The target is dephospho-CoA kinase from Bacteroidota, possibly a single domain of it; this enzyme catalyses the final step of coenzyme A synthesis. The site is largely helical, with adjoining loops, and mixes nonpolar and charged side chains.

Target sequence: MLKIGITGGIGSGKSTAARFFEALGVPLYDADQRAKWLMQNDHKLQQDLMAAFGPDTYDPAGGLNRPYLAEKVFTDKAALAQLNALVHPAVKRDTQAWQAQMQQAGHPYCLKEAALIFEANLADQFDKIIVVTAPLELRISRVMARDQLTEAAVLARINNQWPEEEKIKRADYILENSSLEALQLQVQKLNQEISKLARSKPE

The starting design is a 71-residue minibinder with three helices: MKKKNKKKDEEDDEEFIELIKEIKEIIKSGDEDDIDEFFELIKKLFSILGVKDPEEIEFLFEIIFYLLSER

A model of the two together, with the target as the first chain:
């Protein structure tokens, strides 16, 4: 099973593209939801967290006491390091189990949406990377309308990201979001291409 | 050597608190465009913590956002 990353700059429509893949039956990994679920539902992790940070880490109803845990770990760098040492291995095991389940189910590839694949130096996690692009004028107008910002404000924010040209150079695949219909057709074609690649590749 | 290590720990502790303060402001604003700045702050935080694994960077990003989010 191939592990595919999908990314794009602000206003590119990367989330829309990811949803088109999901609608085709492509497994989409939601790391945010998995970490929350484990802290709320993994009994061993819960016991380890209470041992490290105290019984008030969970409220009387069993819900995670986020304000309490935040106060413990964001005022002391050693406490934050301890939280990471307890939770990260649990999330890593859960992710590996999920990927194994998707592979056993016969999925040719799985998809992960991540805004900052290149900026966070995560490219090596993926077999292939999809970059979603849009013409600069469309990106500007979409963000202006969505966030009720001036063009100057939108341009300032775009300039804090990697240049689109650098992302395009490093991409394995490019999806151009000029319209929803054009994007969806490109997603369908690329799904067929990646599925064929995954079935022909030796393990 | 002990005096240097103590000064570096105090500088790291001060930088840690300042990084958390900046991260809180980004999360409070709710601005999607601050994701790049948020990642740069998380990477600096990892340097202070001595963590170099890119998968741990991604994980800490999610957990910090979850714990500091009011939702």
């Amino acid at each position: 099973m191939l592990k595919i990353g999908i990314t794009g700059g602000i206003g590119s429509g990367k989330s829309t593209a990811a949803r088109f893949f999901e609608a085709l039956g492509v497994p989409l990994y939601d790391a945010d939801q998995r970490a929350k679920w484990l802290m709320q539902n993994d009994h061993k992790l819960q016991q380890d967290l209470m041992a490290a940070f105290g019984p008030d880490t969970y409220d009387p109803a069993g819900g995670l006491n986020r304000p309490y845990l935040a106060e413990k770990v964001f005022t002391d760098k050693a406490a934050l390091a301890q939280l990471n040492a307890l939770v990260h291995p649990a999330v890593k095991r859960d992710t590996q189990a999920w990927q194994a389940q998707m592979q056993q189910a016969g999925h040719p590839y799985c998809l992960k949406e991540a805004a900052l694949i290149f900026e966070a130096n995560l490219a090596d996690q993926f077999d292939k990377i999809i970059v979603v692009t849009a013409p600069l004028e469309l990106r500007i107008s979409r963000v202006m309308a969505r966030d009720q910002l001036t063009e100057a404000a939108v341009l300032a924010r775009i300039n804090n990201q990697w240049p689109e040209e650098e992302k395009i150079k490093r991409a394995d695949y490019i999806l151009e979001n000029s319209s929803l219909e054009a994007l969806q057709l490109q997603v369908q074609k690329l799904n067929q291409e990646i599925s064929k690649l995954a079935r022909s590749k030796p393990e | 050597m002990k005096k240097k290590n103590k000064k570096k720990d105090e500088e790291d502790d001060e930088e840690f608190i300042e990084l958390i303060k900046e991260i809180k402001e980004i999360i409070k604003s709710g601005d999607e465009d601050d994701i790049d700045e948020f990642f740069e702050l998380i990477k600096k935080l990892f340097s202070i913590l001595g963590v170099k694994d890119p998968e741990e960077i991604e994980f800490l990003f999610e957990i910090i956002f979850y714990l500091l989010s009011e939702r």

Nothing here is measured: the structures are predicted, and every effect on binding is a model's judgement of the interface. Each candidate changes the current lead and is compared with it.

What follows from Glu32→Tyr with Leu67→Lys? The binder's loop residue Glu32 has no stable contact, while Leu67, in helix 3, rests against target Arg66, Leu69 and Phe74.

Result: The candidate is far less likely to bind, by the model, and has no reliable placement. Lysine beside an arginine and nonpolar residues is a plausible cause, though neither change is tested alone.

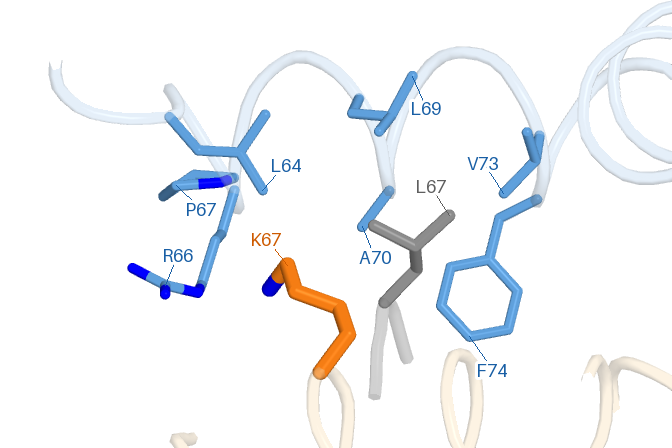
Leu67→Lys near target Arg66, Leu69 and Phe74, with the old side chain gray, the new one orange and target residues blue. Here and below, any dashes link polar atoms that lie close in one sampled model; some don't hold up in repeat predictions, and the text doesn't count them.

How about Asp31→Leu with Phe39→His? Asp31, in a binder loop, grazes target Arg157; Phe39, in helix 2, lies against target Leu116.

Result: The two designs are level by the score, so the lead stays. Neither new residue holds a contact, and added packing along helix 3 may compensate.

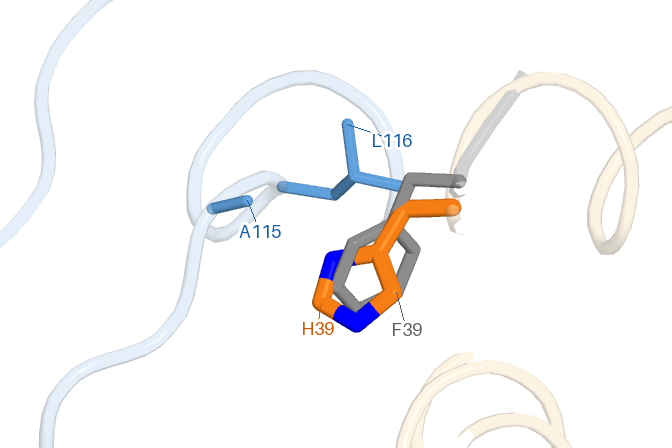
Phe39→His near target Ala115 and Leu116.

What does Phe39→His, at that Leu116 contact, do alone?

Result: Predicted binding is about the same. Histidine again leaves the target, and binder Glu58 loses its salt bridge to target Lys112, suggesting that neither contact is essential.

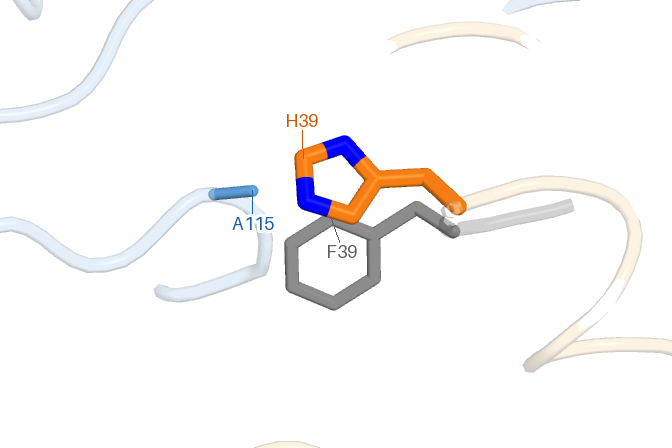
Phe39→His near target Ala115.

What happens with Leu45→Ala and Ile48→Leu in helix 2? Leu45 meets target Leu80, and Ile48 brushes target Lys77.

Result: This candidate underperforms in silico. Leu48 still only brushes Lys77, while Ala45 loses Leu80. Shortening that nonpolar side chain is the likelier cause, though the changes are not separated.

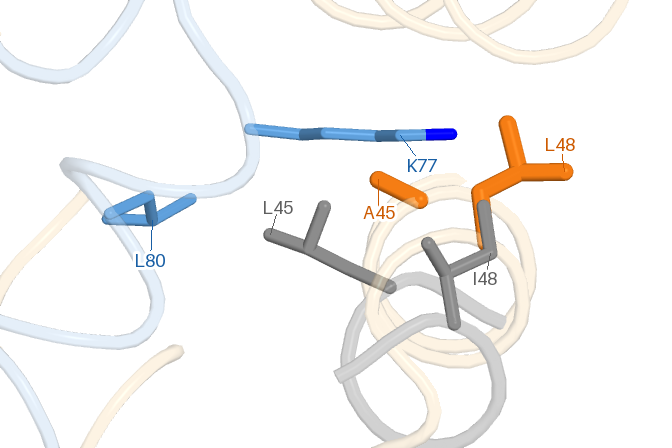
Leu45→Ala and Ile48→Leu beside target Lys77 and Leu80.

Where do Ile20→Leu and Ile63→Gln take us? Ile20, in helix 1, sits against target Phe74; Ile63, in helix 3, lightly touches target Ala35, Met39, Leu83 and Val87.

Result: A weaker binder is expected, and the model cannot place it with confidence. A long polar side chain may suit that greasy pocket poorly, or leucine may fit less well at Phe74.

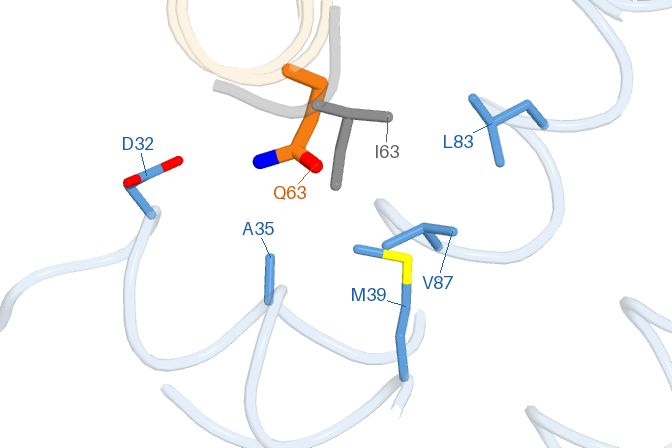
Ile63→Gln among target Ala35, Met39, Leu83 and Val87.

What of Asp36→Leu? This helix 2 aspartate only skims target Asn160 and Gln161.

Result: The candidate is predicted to bind more tightly and becomes the current lead. Leu36 settles against Gln161. With target Glu119 nearby, removing a negative charge may matter more than adding a nonpolar group.

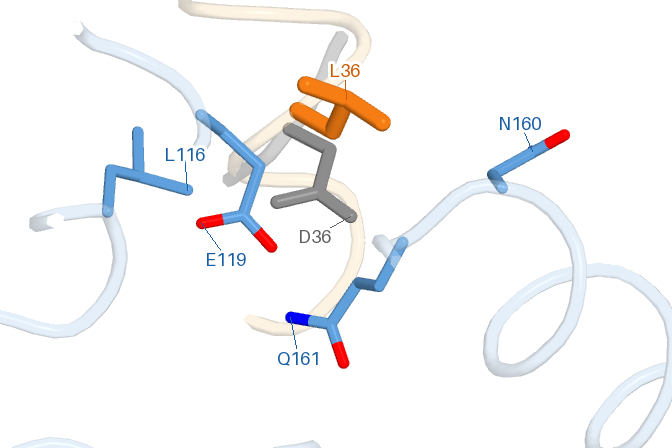
Asp36→Leu near target Leu116, Glu119, Asn160 and Gln161.

How do Leu60→Phe and Ser69→Asn fare? Leu60, in helix 3, contacts target Leu80 and Asn84; Ser69, just past that helix, hardly reaches target Arg66.

Result: The candidate matches the lead in silico and is not kept. Phe60 also reaches target Leu83, and Asn69 forms a backbone hydrogen bond with Arg66. Extra contacts need not bring a predicted gain.

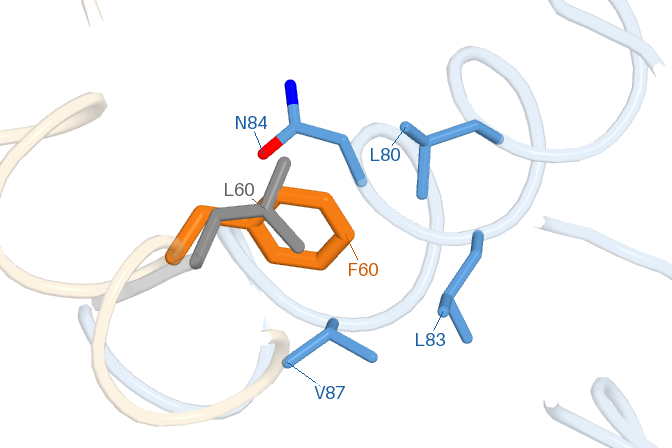
Leu60→Phe beside target Leu80, Leu83, Asn84 and Val87.

What comes of Asp34→Met with Ile63→Thr? In the current lead, loop residue Asp34 forms a salt bridge with target Arg157, and Ile63 nestles against target Met39 and Val87.

Result: It is about as likely to bind, by the model, and the lead stands. Met34 scarcely meets Arg157, though binder Asp33 now lies against it. Thr63 retains Met39, perhaps because it is branched like isoleucine.

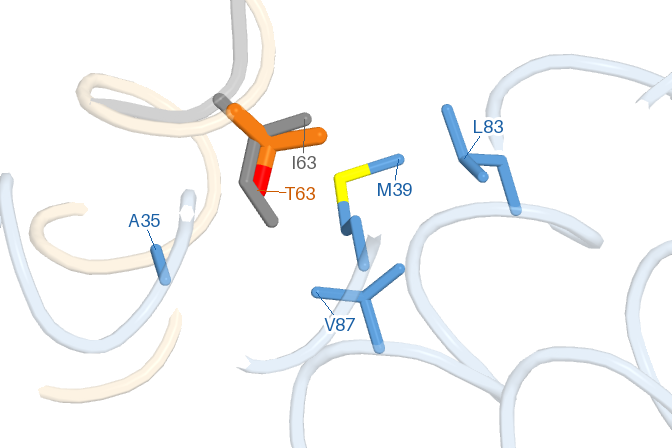
Ile63→Thr among target Ala35, Met39, Leu83 and Val87.

What does Glu56→Pro do? This helix 3 glutamate hydrogen-bonds to target Asn84 and leans on target His88.

Result: The candidate is inferior by the score. Pro56 keeps His88 but loses the hydrogen bond, and binder Leu60 also parts from Asn84. Proline has no polar side chain and constrains the backbone, either of which could explain this.

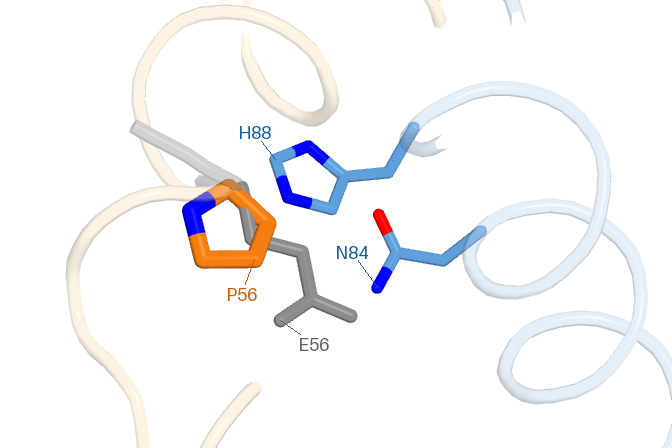
Glu56→Pro beside target Asn84 and His88.

And Glu58→Trp with Leu67→Tyr? In helix 3, Glu58 pairs with target Lys112 and touches target Leu122, while Leu67 occupies the patch at target Arg66, Leu69 and Phe74.

Result: The model predicts weaker binding. Trp58 gives up the salt bridge and meets target Leu116. Tyr67 shifts to target Lys36, Met39 and Leu64, still touching Arg66 and gaining a backbone hydrogen bond to it. The bulky pair seems to reposition the helix.

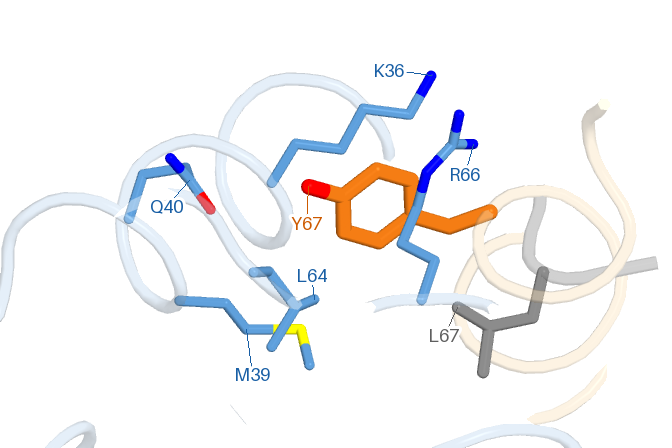
Leu67→Tyr near target Lys36, Met39, Leu64 and Arg66.

How does Ile48→Arg compare? In the current lead, this helix 2 isoleucine packs against target Lys77.

Result: It is less likely to bind, by the model. Arg48 makes only glancing contact, and binder Asp9 loses its salt bridge to Lys77. Repulsion between the positive side chains is a reasonable inference.

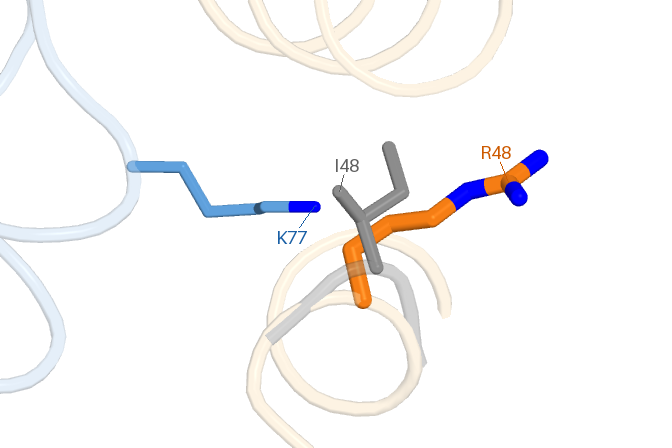
Ile48→Arg beside target Lys77.

What about Phe59→Thr with Ser69→Asp? Phe59, in helix 3, rests on target Ala31 and Val91, and Ser69 only grazes target Arg66.

Result: The pair outperforms the current lead in silico and replaces it. Thr59 packs against target Val87 and His88 and hydrogen-bonds to the histidine. Asp69 makes a backbone hydrogen bond with Arg66, as asparagine did in a candidate that gained nothing. Threonine's fit or aspartate's charge could therefore be responsible.

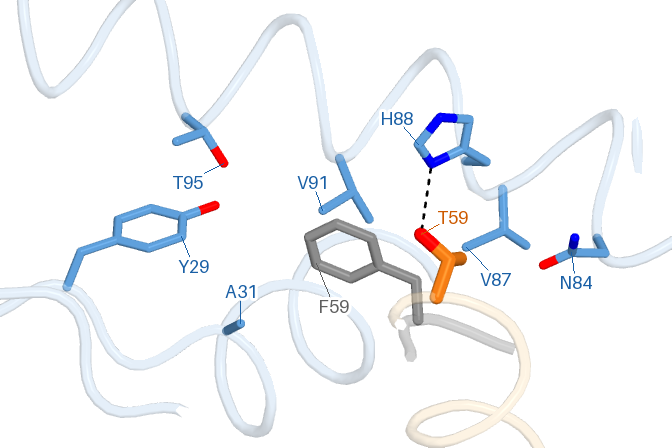
Phe59→Thr among target Ala31, Val87, His88 and Val91.

What follows from Glu56→Ser with Glu62→Leu, both in helix 3? Glu56 now contacts only target His88, and Glu62 presses against the like charge of target Asp32.

Result: This is expected to be a stronger binder, and both changes carry forward. Ser56 restores the hydrogen bond to target Asn84 and keeps His88, while Leu62 covers target Ala31, Asp32 and Ala35. Relief of repulsion probably helps, but the credit cannot be divided.

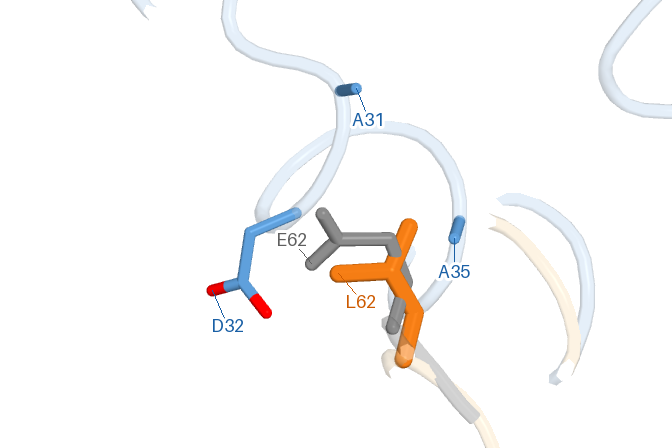
Glu62→Leu against target Ala31, Asp32 and Ala35.

How do Glu32→Pro and Leu36→Gln behave? The binder's Glu32 has no lasting contact; Leu36 now touches target Glu119, Asn160 and Gln161.

Result: Predicted binding hardly moves, and the lead is retained. Pro32 stays clear of the target, and Gln36 keeps only Gln161. This supports the idea that position 36 needs an uncharged residue more than a greasy one.

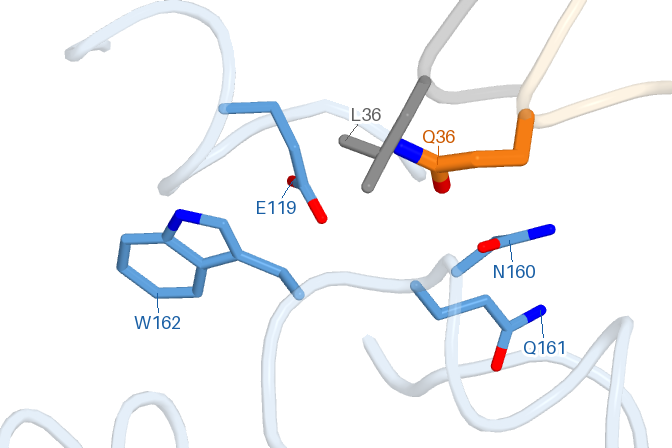
Leu36→Gln near target Glu119, Asn160 and Gln161.

What does Glu32→Pro, in that non-contacting loop position, do by itself?

Result: It ties with the lead by the score and is not adopted. Pro32 again makes no stable contact. Binder Asp33 loses its salt bridge to target Arg157, apparently at little cost.

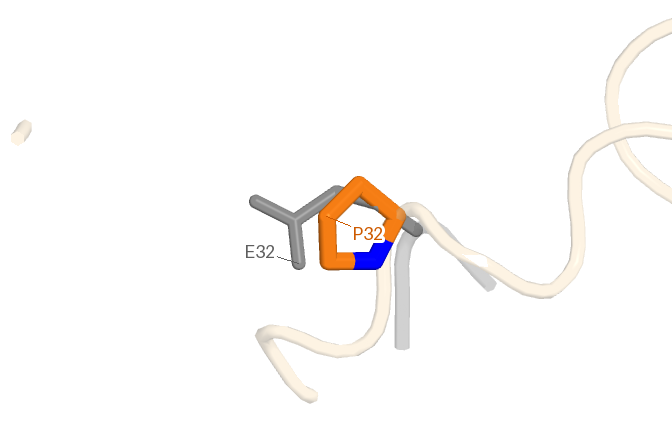
Glu32→Pro, with no target residue close enough to draw.

The best design carries Asp36→Leu, Glu56→Ser, Phe59→Thr, Glu62→Leu and Ser69→Asp. It is far superior to the start by the score, and its interface is predicted with confidence.

Final sequence: MKKKNKKKDEEDDEEFIELIKEIKEIIKSGDEDDILEFFELIKKLFSILGVKDPESIETLFLIIFYLLDER

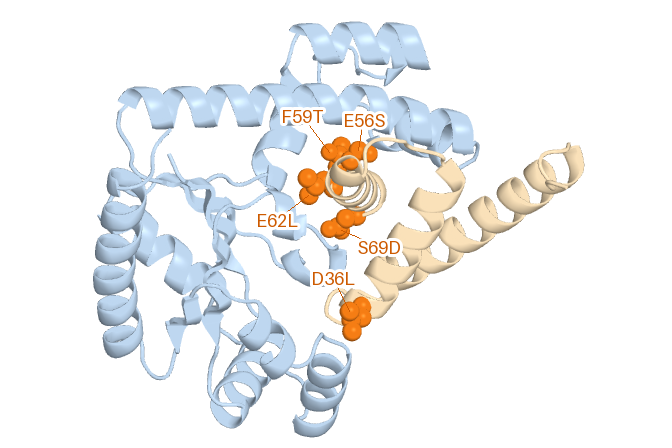
The final complex, with the target pale blue, the binder pale orange and the changed side chains as orange spheres.

So what does this target want? The predictions favor nonpolar cover for target Phe74 and Leu80, supplied by binder Phe16, Ile20, Leu45, Leu49, Ile64, Leu67 and Leu68. Along helix 3, they favor small hydroxyl side chains at 56 and 59 for target Asn84 and His88, leucine at 62 over target Asp32, a branched residue at 63, and aspartate at 69 near target Arg66, although these preferences come from paired changes. Binder position 36 does better uncharged, while 39 accepts histidine and 32 accepts proline.

The predictions discourage acidic residues facing target Asp32 or Glu119, arginine at binder position 48 beside target Lys77, and proline at 56. With less certainty, they also argue against alanine at 45, glutamine at 63, tryptophan at 58, and lysine or tyrosine at 67.